Biochemist: The target is an aminoacyl-tRNA deacylase from Catenulispora.

Target sequence: MSANLMMRSQVAADPVSPMTWLRVFELPCEVVSCREAANAKGFPLRHELKSLILKTDEGFAVVHLSGSEFLSLRQVKRFLKSDQARLATPHETASLGARPGAVSPFLPNLWRLPHLIDTDLLTLTWVSTNNGTLNSYIVFDPILLSRAETSSTGQFRRIE

Starting minibinder: MIDFSKFLDPDPDESFLEEAREKMKEFDEYYKKYGPPNIREVVLFLTPELLKEYIEELGKALQ

Here is the predicted structure of the unmutated complex.
């Protein structure tokens, strides 16, 4: 038993950011792709978390939106007042510790980046994504993403 | 694999637990209907400090 558990029981409740939940599901074996695992789960595409690593004038950032929406780089550039915004390359993604198809926002090198959270995502009570591997997934309240040290909400999805 | 023993809280605030369960209810109803069978699962109740520990453990598990 670590001393951290005893310290947790002594912490006063945070009135602005209370405790939240995250559920971890461990698969008995690796699946070939996250899309195959998502299809096998039968989760609606709207509840699939789309986390995309971007390269901007200020460096890397992570944008989050519903799987049923498409990213607007124009909206990202407008929000950040950045001349440049593009998807990170596979090489850049790997250097941040993420595998293609296994981009979890909670990976340490991603969590410390700026997080851009699409407002439509926050209308959902739950979302699902991978747990950084091909053999697990997580379900959580998307408000949890706002706990990143640098997070912003805005409209980052394409408008029809 | 993440070591979940660090996330045990022997005496959590009951009002928080009720609120968390209510927020999970929509997913729980969906999962009961459509979720895959025989999947090991763990529920974590995350304070800001516990979230940092989860991220740290995730990093260790992926090394």
């Amino acid at each position: 038993m670590s001393a951290n558990l005893m310290m947790r029981s002594q912490v006063a409740a945070d009135p602005v950011s209370p405790m939240t939940w995250l559920r971890v599901f461990e698969l008995p074996c690796e699946v070939v792709s996250c899309r195959e695992a998502a299809n096998a789960k039968g989760f609606p595409l709207r509840h699939e978390l789309k986390s995309l690593i971007l390269k901007t004038d200020e460096g890397f950032a992570v944008v989050h939106l519903s799987g049923s929406e498409f990213l607007s780089l124009r909206q990202v550039k407008r929000f950040l007042k950045s001349d440049q915004a593009r998807l990170a390359t596979p090489h850049e993604t790997a250097s941040l510790g993420a595998r293609p198809g296994a981009v979890s926002p909670f990976l340490p090198n991603l969590w410390r980046l700026p997080h851009l959270i699409d407002t439509d995502l926050l209308t959902l009570t739950w979302v699902s994504t991978n747990n950084g591997t091909l053999n697990s997934y997580i379900v959580f309240d998307p408000i949890l993403l706002s706990r990143a040290e640098t997070s912003s909400t805005g409209q980052f999805r394409r408008i029809e | 694999m993440i070591d979940f023993s660090k996330f045990l809280d022997p005496d959590p605030d009951e009002s928080f637990l009720e609120e968390a369960r209510e927020k999970m209810k929509e997913f729980d109803e969906y999962y009961k209907k459509y979720g895959p069978p025989n999947i090991r699962e763990v529920v974590l109740f995350l304070t800001p400090e516990l979230l940092k520990e989860y991220i740290e453990e995730l990093g260790k598990a992926l090394q």

Structural biologist: Every structure and binding outcome here comes from prediction, not measurement.

Biochemist: The first trial changes the binder's lysine 23 to histidine, glutamate 26 to arginine and leucine 50 to methionine. Any binding benefit?

Structural biologist: None, the set is a predicted liability. In the first helix, binder Glu26 hydrogen-bonds to target Thr125 and rests against Trp126, whereas arginine only grazes them. His23 stays peripheral, and position 50 makes no lasting contact either way. The lost hydrogen bond may be the cost, though no substitution is isolated.

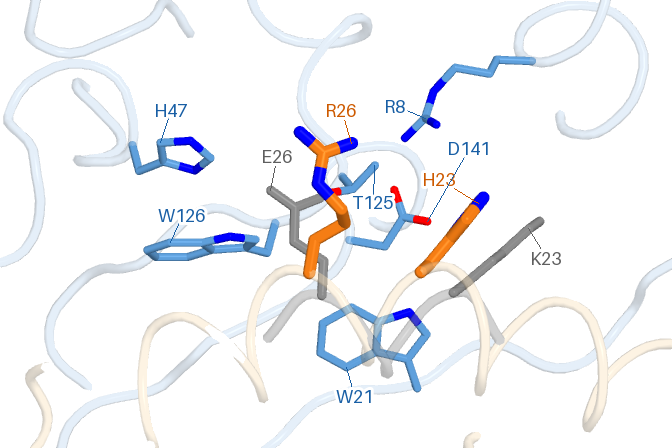
Glutamate 26 to arginine and lysine 23 to histidine near target Trp21, Thr125 and Trp126, with old side chains gray, new ones orange and target residues blue. Only one of the repeated predictions is pictured each time, with dashes for its possible hydrogen bonds; the discussion ignores those that don't recur across predictions.

Biochemist: Is the variant with methionine 24 to tyrosine, aspartate 28 to tryptophan and leucine 62 to serine predicted to be the better binder?

Structural biologist: No, predicted worse. Tyr24 keeps methionine's contact with target Trp21, but Trp28 can only lean on target Arg23, where aspartate forms a salt bridge. Ser62 gives up leucine's fit against target Gly132 and Thr133, and the binder shifts. Either loss could matter.

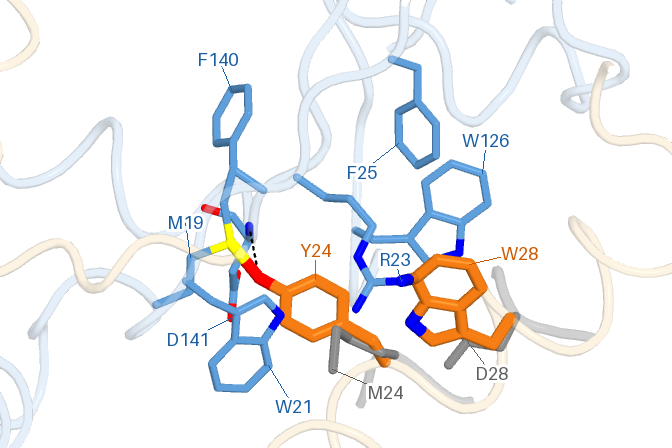
Methionine 24 to tyrosine and aspartate 28 to tryptophan, with target Trp21 and Arg23.

Biochemist: Would lysine 6 to threonine, methionine 24 to lysine and leucine 62 to lysine help or hurt the interaction?

Structural biologist: Hurt, by prediction. Position 6 stays off the interface. Lys24 still touches target Trp21, and Lys62 hydrogen-bonds to the backbone of target Gly132, but the lysines sit near target Arg23 and Arg99, respectively. Charge repulsion is plausible. The starting design remains the reference.

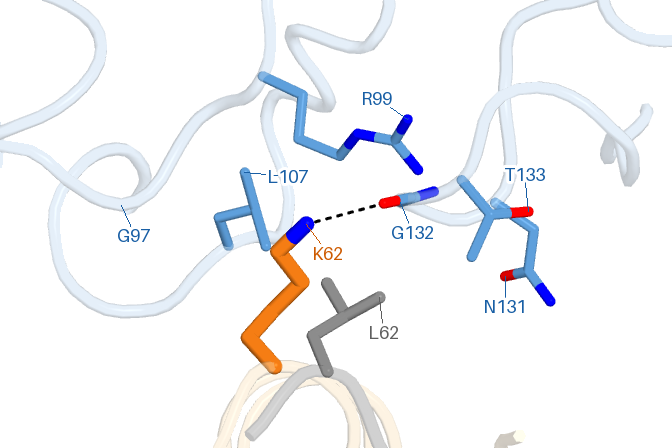
Leucine 62 to lysine, with target Arg99, Leu107 and Gly132.

Biochemist: Does binding gain anything from phenylalanine 27 to lysine?

Structural biologist: No, it's a predicted liability. From the first helix, binder Phe27 nestles among target Arg23, Phe25, Phe43, Trp126 and Val139. Lysine retains only Trp126 and Val139, and the binder's Glu26 and Tyr30 lose hold of Trp126. A flexible, charged chain seems a poor filling for this largely hydrophobic pocket.

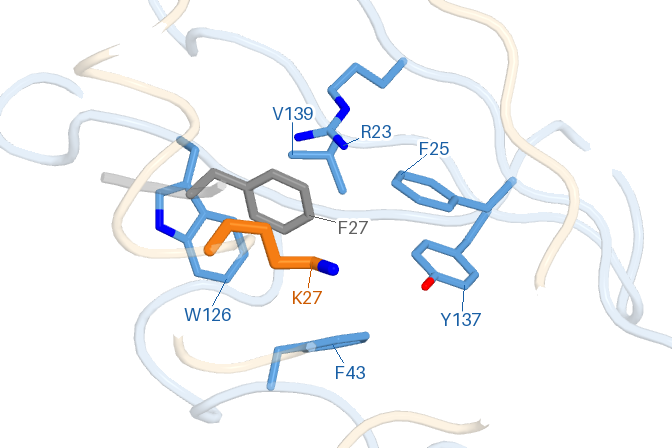
Phenylalanine 27 to lysine, with target Phe25, Phe43, Trp126 and Val139.

Biochemist: Does proline 36 to alanine make a better predicted binder?

Structural biologist: No, a comparable one. This binder loop proline touches target Lys41 and alanine doesn't, so that contact appears dispensable. The reference keeps proline.

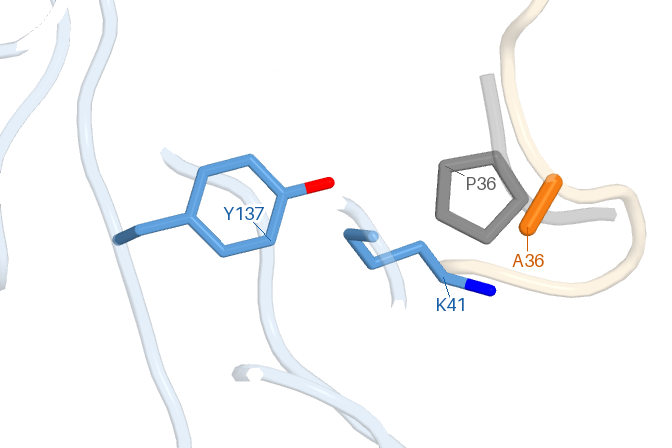
Proline 36 to alanine, with target Lys41 and Tyr137.

Biochemist: Would phenylalanine 7 to leucine help or hurt?

Structural biologist: It's predicted to help, and this variant becomes the reference. Neither side chain at this binder loop position holds a persistent contact with the target, so the contacts don't explain the gain.

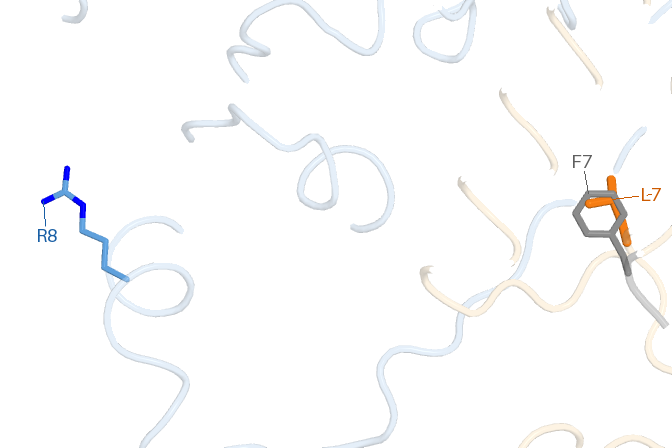
Phenylalanine 7 to leucine, with target Arg8.

Biochemist: Any benefit from phenylalanine 4 to tyrosine, lysine 23 to arginine and methionine 24 to serine?

Structural biologist: Yes, a predicted benefit. Binder Tyr4 keeps the ring's contact with target Val24, while its hydroxyl allows hydrogen bonds to target Glu26 and Asn131. Where lysine only brushes the surface, binder Arg23 forms a salt bridge with target Asp141, and its backbone hydrogen-bonds to target Trp21. Little Ser24 still touches Trp21, and the first helix gains contacts with target Pro18 and Met19. The credit can't be divided, and all three join Leu7 in the reference.

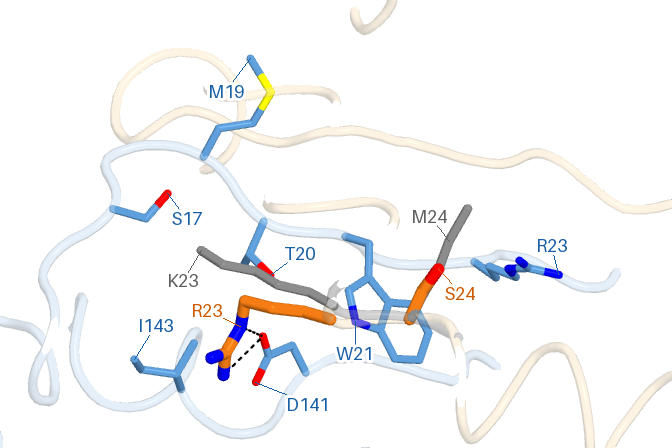
Lysine 23 to arginine and methionine 24 to serine, with target Met19, Trp21 and Asp141.

Biochemist: Is the proline 48 to alanine variant predicted to bind better?

Structural biologist: No, far worse. Binder Pro48 opens the second helix and lies against target Pro18. With alanine, the prediction finds no reliable binding arrangement. Proline's rigid ring may set the start of that helix as well as supply contact.

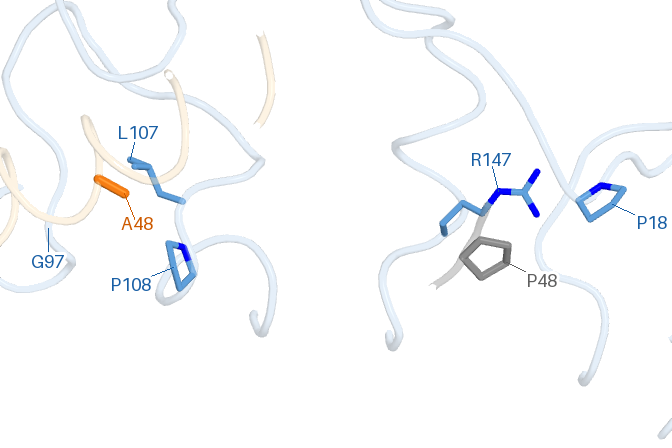
Proline 48 to alanine, laid onto the reference pose, with target Pro18 and Arg147.

Biochemist: Would isoleucine 55 to valine help or hurt?

Structural biologist: Neither, really, as modelled. From the second helix, both side chains reach target Phe106, Pro108 and Trp111, so this hydrophobic patch seems to tolerate one carbon less. Isoleucine stays.

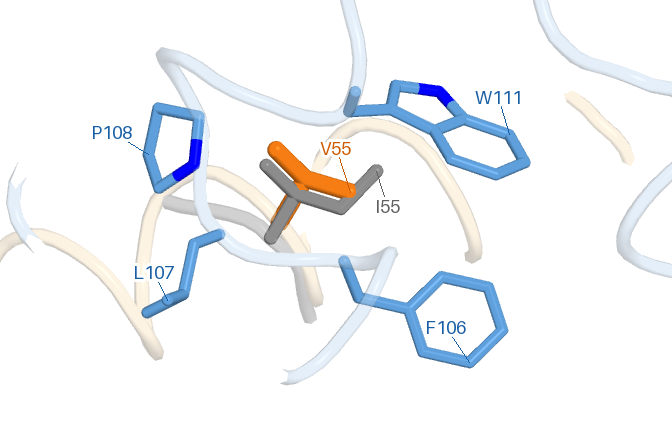
Isoleucine 55 to valine, with target Phe106, Pro108 and Trp111.

Biochemist: Is there a binding benefit from glutamate 41 to tryptophan, proline 48 to tryptophan and leucine 58 to valine?

Structural biologist: None. It's a large predicted liability, with no dependable placement on the target. Tryptophan can't make the salt bridge from the binder's strand residue Glu41 to target Arg23, and valine shortens a side chain that meets target Phe106, Leu107 and Asn131. Given the alanine trial, losing Pro48 might be enough by itself.

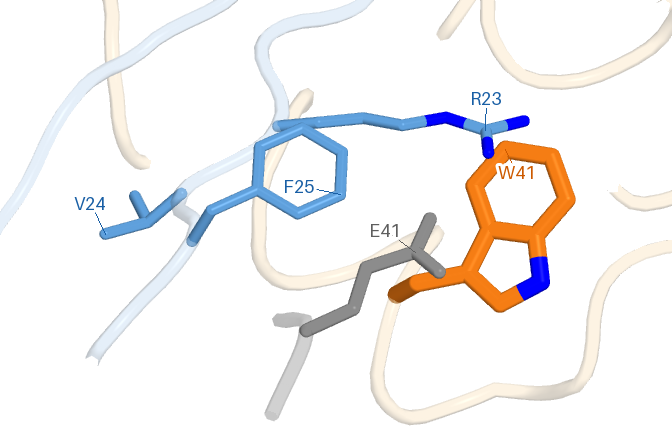
Glutamate 41 to tryptophan, laid onto the reference pose, with target Arg23 and Phe25.

Biochemist: Is the binder predicted to be better with phenylalanine 27 to histidine?

Structural biologist: No, far worse. Histidine still reaches target Trp21, Phe25, Trp126 and Val139, but no longer lies against Arg23 or Phe43. Taken with the lysine trial, this suggests the pocket wants a large nonpolar ring, and a smaller polar one won't do.

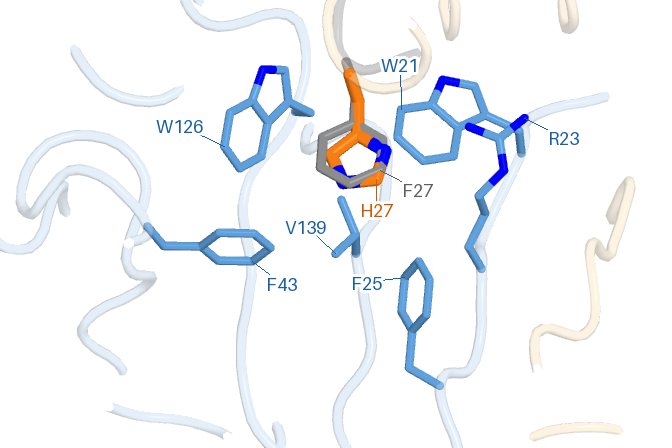
Phenylalanine 27 to histidine, with target Arg23, Phe25, Phe43 and Trp126.

Biochemist: Would alanine 20 to phenylalanine, isoleucine 39 to valine and glutamate 41 to aspartate help or hurt?

Structural biologist: Hurt badly, the prediction says. Binder Ala20 sits against target Met19 and Thr20, whereas phenylalanine meets Trp21 instead, and the binder's Phe16 and Leu17 lose target Pro18 and Met19, respectively. Val39 keeps target Phe25 but loses Leu27, while Asp41 preserves the salt bridge to target Arg23. Bulk at position 20 may displace the first helix, though this trial can't single it out.

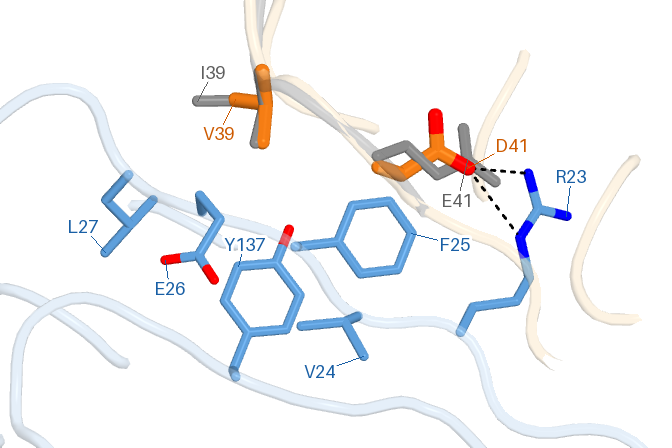
Isoleucine 39 to valine and glutamate 41 to aspartate, with target Arg23, Phe25 and Leu27.

Biochemist: Any binding benefit from tyrosine 54 to leucine?

Structural biologist: None, it's predicted to be a severe liability, leaving no trustworthy model of the complex. In the second helix, binder Tyr54 lies against target Leu22 and Phe106 and hydrogen-bonds to Asn131. Leucine is hydrophobic but lacks the ring and hydroxyl, either of which could matter.

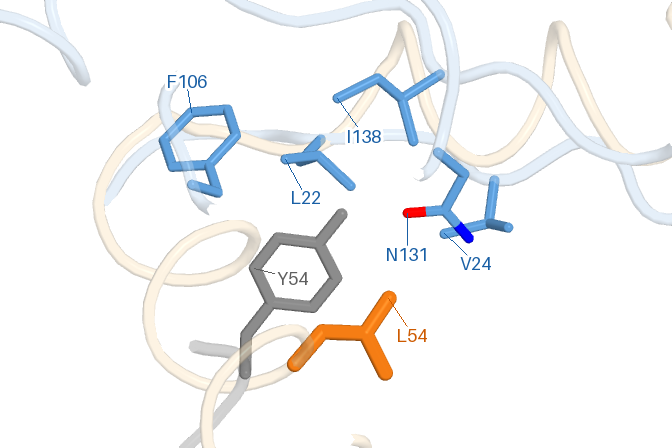
Tyrosine 54 to leucine, laid onto the reference pose, with target Leu22, Phe106 and Asn131.

Biochemist: And is tyrosine 54 to aspartate the better predicted binder?

Structural biologist: No, far worse than the reference, again without a convincing pose. Aspartate can accept hydrogen bonds, but it is short and would bring charge toward target Leu22 and Phe106. Both substitutions suggest that this site needs tyrosine's reach and aromatic surface.

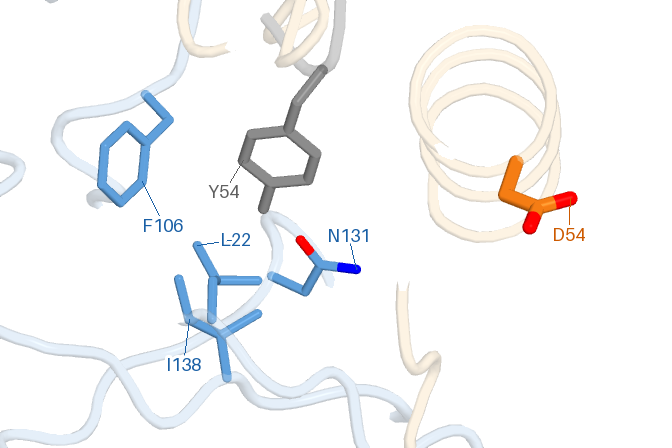
Tyrosine 54 to aspartate, laid onto the reference pose, with target Leu22, Phe106 and Asn131.

Biochemist: Would tyrosine 4 to phenylalanine, alanine 20 to aspartate and glutamate 26 to lysine help or hurt?

Structural biologist: They're predicted to hurt greatly, and where the binder sits becomes uncertain. Phe4 lacks the hydroxyl for target Glu26 and Asn131, Asp20 would put charge against target Met19 and Thr20, and Lys26 replaces the acid that bonds to target Thr125. Earlier designs dock with Phe4, so that substitution alone is an unlikely explanation.

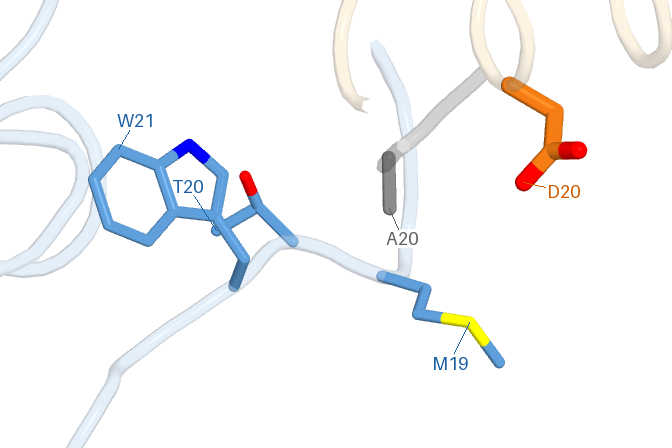
Alanine 20 to aspartate, laid onto the reference pose, with target Met19, Thr20 and Trp21.

Biochemist: Does binding benefit from isoleucine 39 to arginine, phenylalanine 45 to tyrosine and leucine 46 to phenylalanine?

Structural biologist: No, together they're a large predicted liability. Binder Arg39 keeps target Phe25 and Leu27 and adds a hydrogen bond to Tyr137. In the binder's strand, Phe46 preserves its pairing with target Thr20 and also reaches Leu144 and Arg147. But Tyr45 keeps only target Trp21 and loses Met19, as do the binder's Leu17 and Ala20, while its Phe16 loses target Pro18. Those losses may outweigh the new contacts.

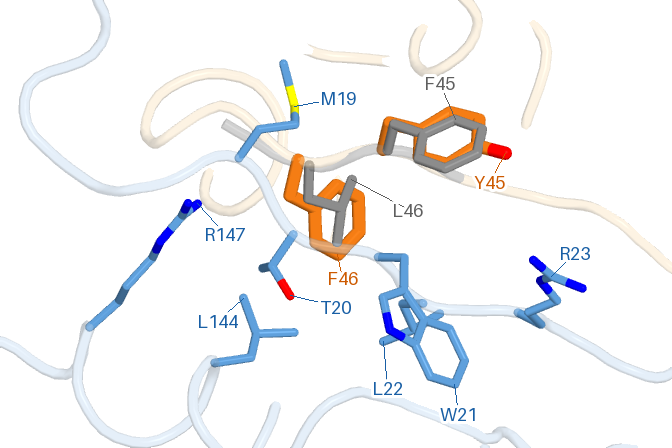
Leucine 46 to phenylalanine and phenylalanine 45 to tyrosine, with target Met19, Trp21, Leu22 and Leu144.

Biochemist: Which design comes out best overall?

Structural biologist: The one carrying phenylalanine 4 to tyrosine, phenylalanine 7 to leucine, lysine 23 to arginine and methionine 24 to serine. It is predicted to bind far better than the start, with a confidently modelled interface.

Final sequence: MIDYSKLLDPDPDESFLEEARERSKEFDEYYKKYGPPNIREVVLFLTPELLKEYIEELGKALQ

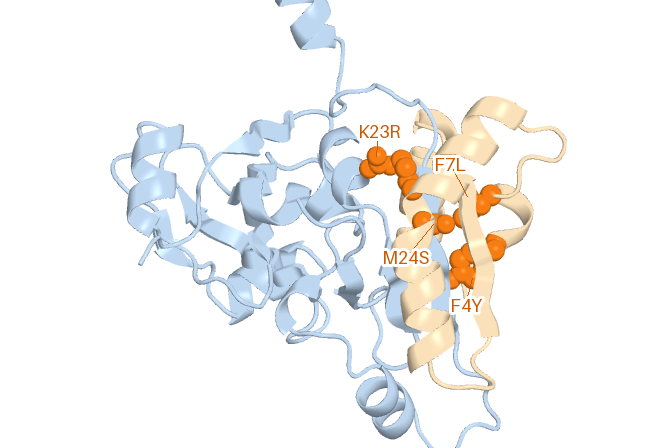
The whole final complex, with the target pale blue, the binder pale orange and side chains that differ from the start as orange spheres.

Biochemist: So what does this target want from a binder?

Structural biologist: The predictions favor a strand whose backbone, at binder positions 40, 42, 44 and 46, pairs with target Glu26, Val24, Leu22 and Thr20, with helices covering the neighboring hydrophobic patches. Single substitutions make the clearest case for the binder's Phe27 in the aromatic pocket, Pro48 at the start of the second helix, and Tyr54 spanning target Leu22, Phe106 and Asn131. Position 55 accepts isoleucine or valine, and Pro36 is replaceable. Leu7 is favored for reasons the contacts don't reveal.

On weaker evidence, from combined substitutions, they favor tyrosine at binder position 4, arginine at 23 facing target Asp141, and small residues at 20 and 24. They also favor acids at 28 and 41 for target Arg23, and at 26 for target Thr125. They disfavor polar replacements for the binder's Phe27 or Tyr54, lysines beside target arginines, and new contacts that come at the cost of those with target Pro18 and Met19.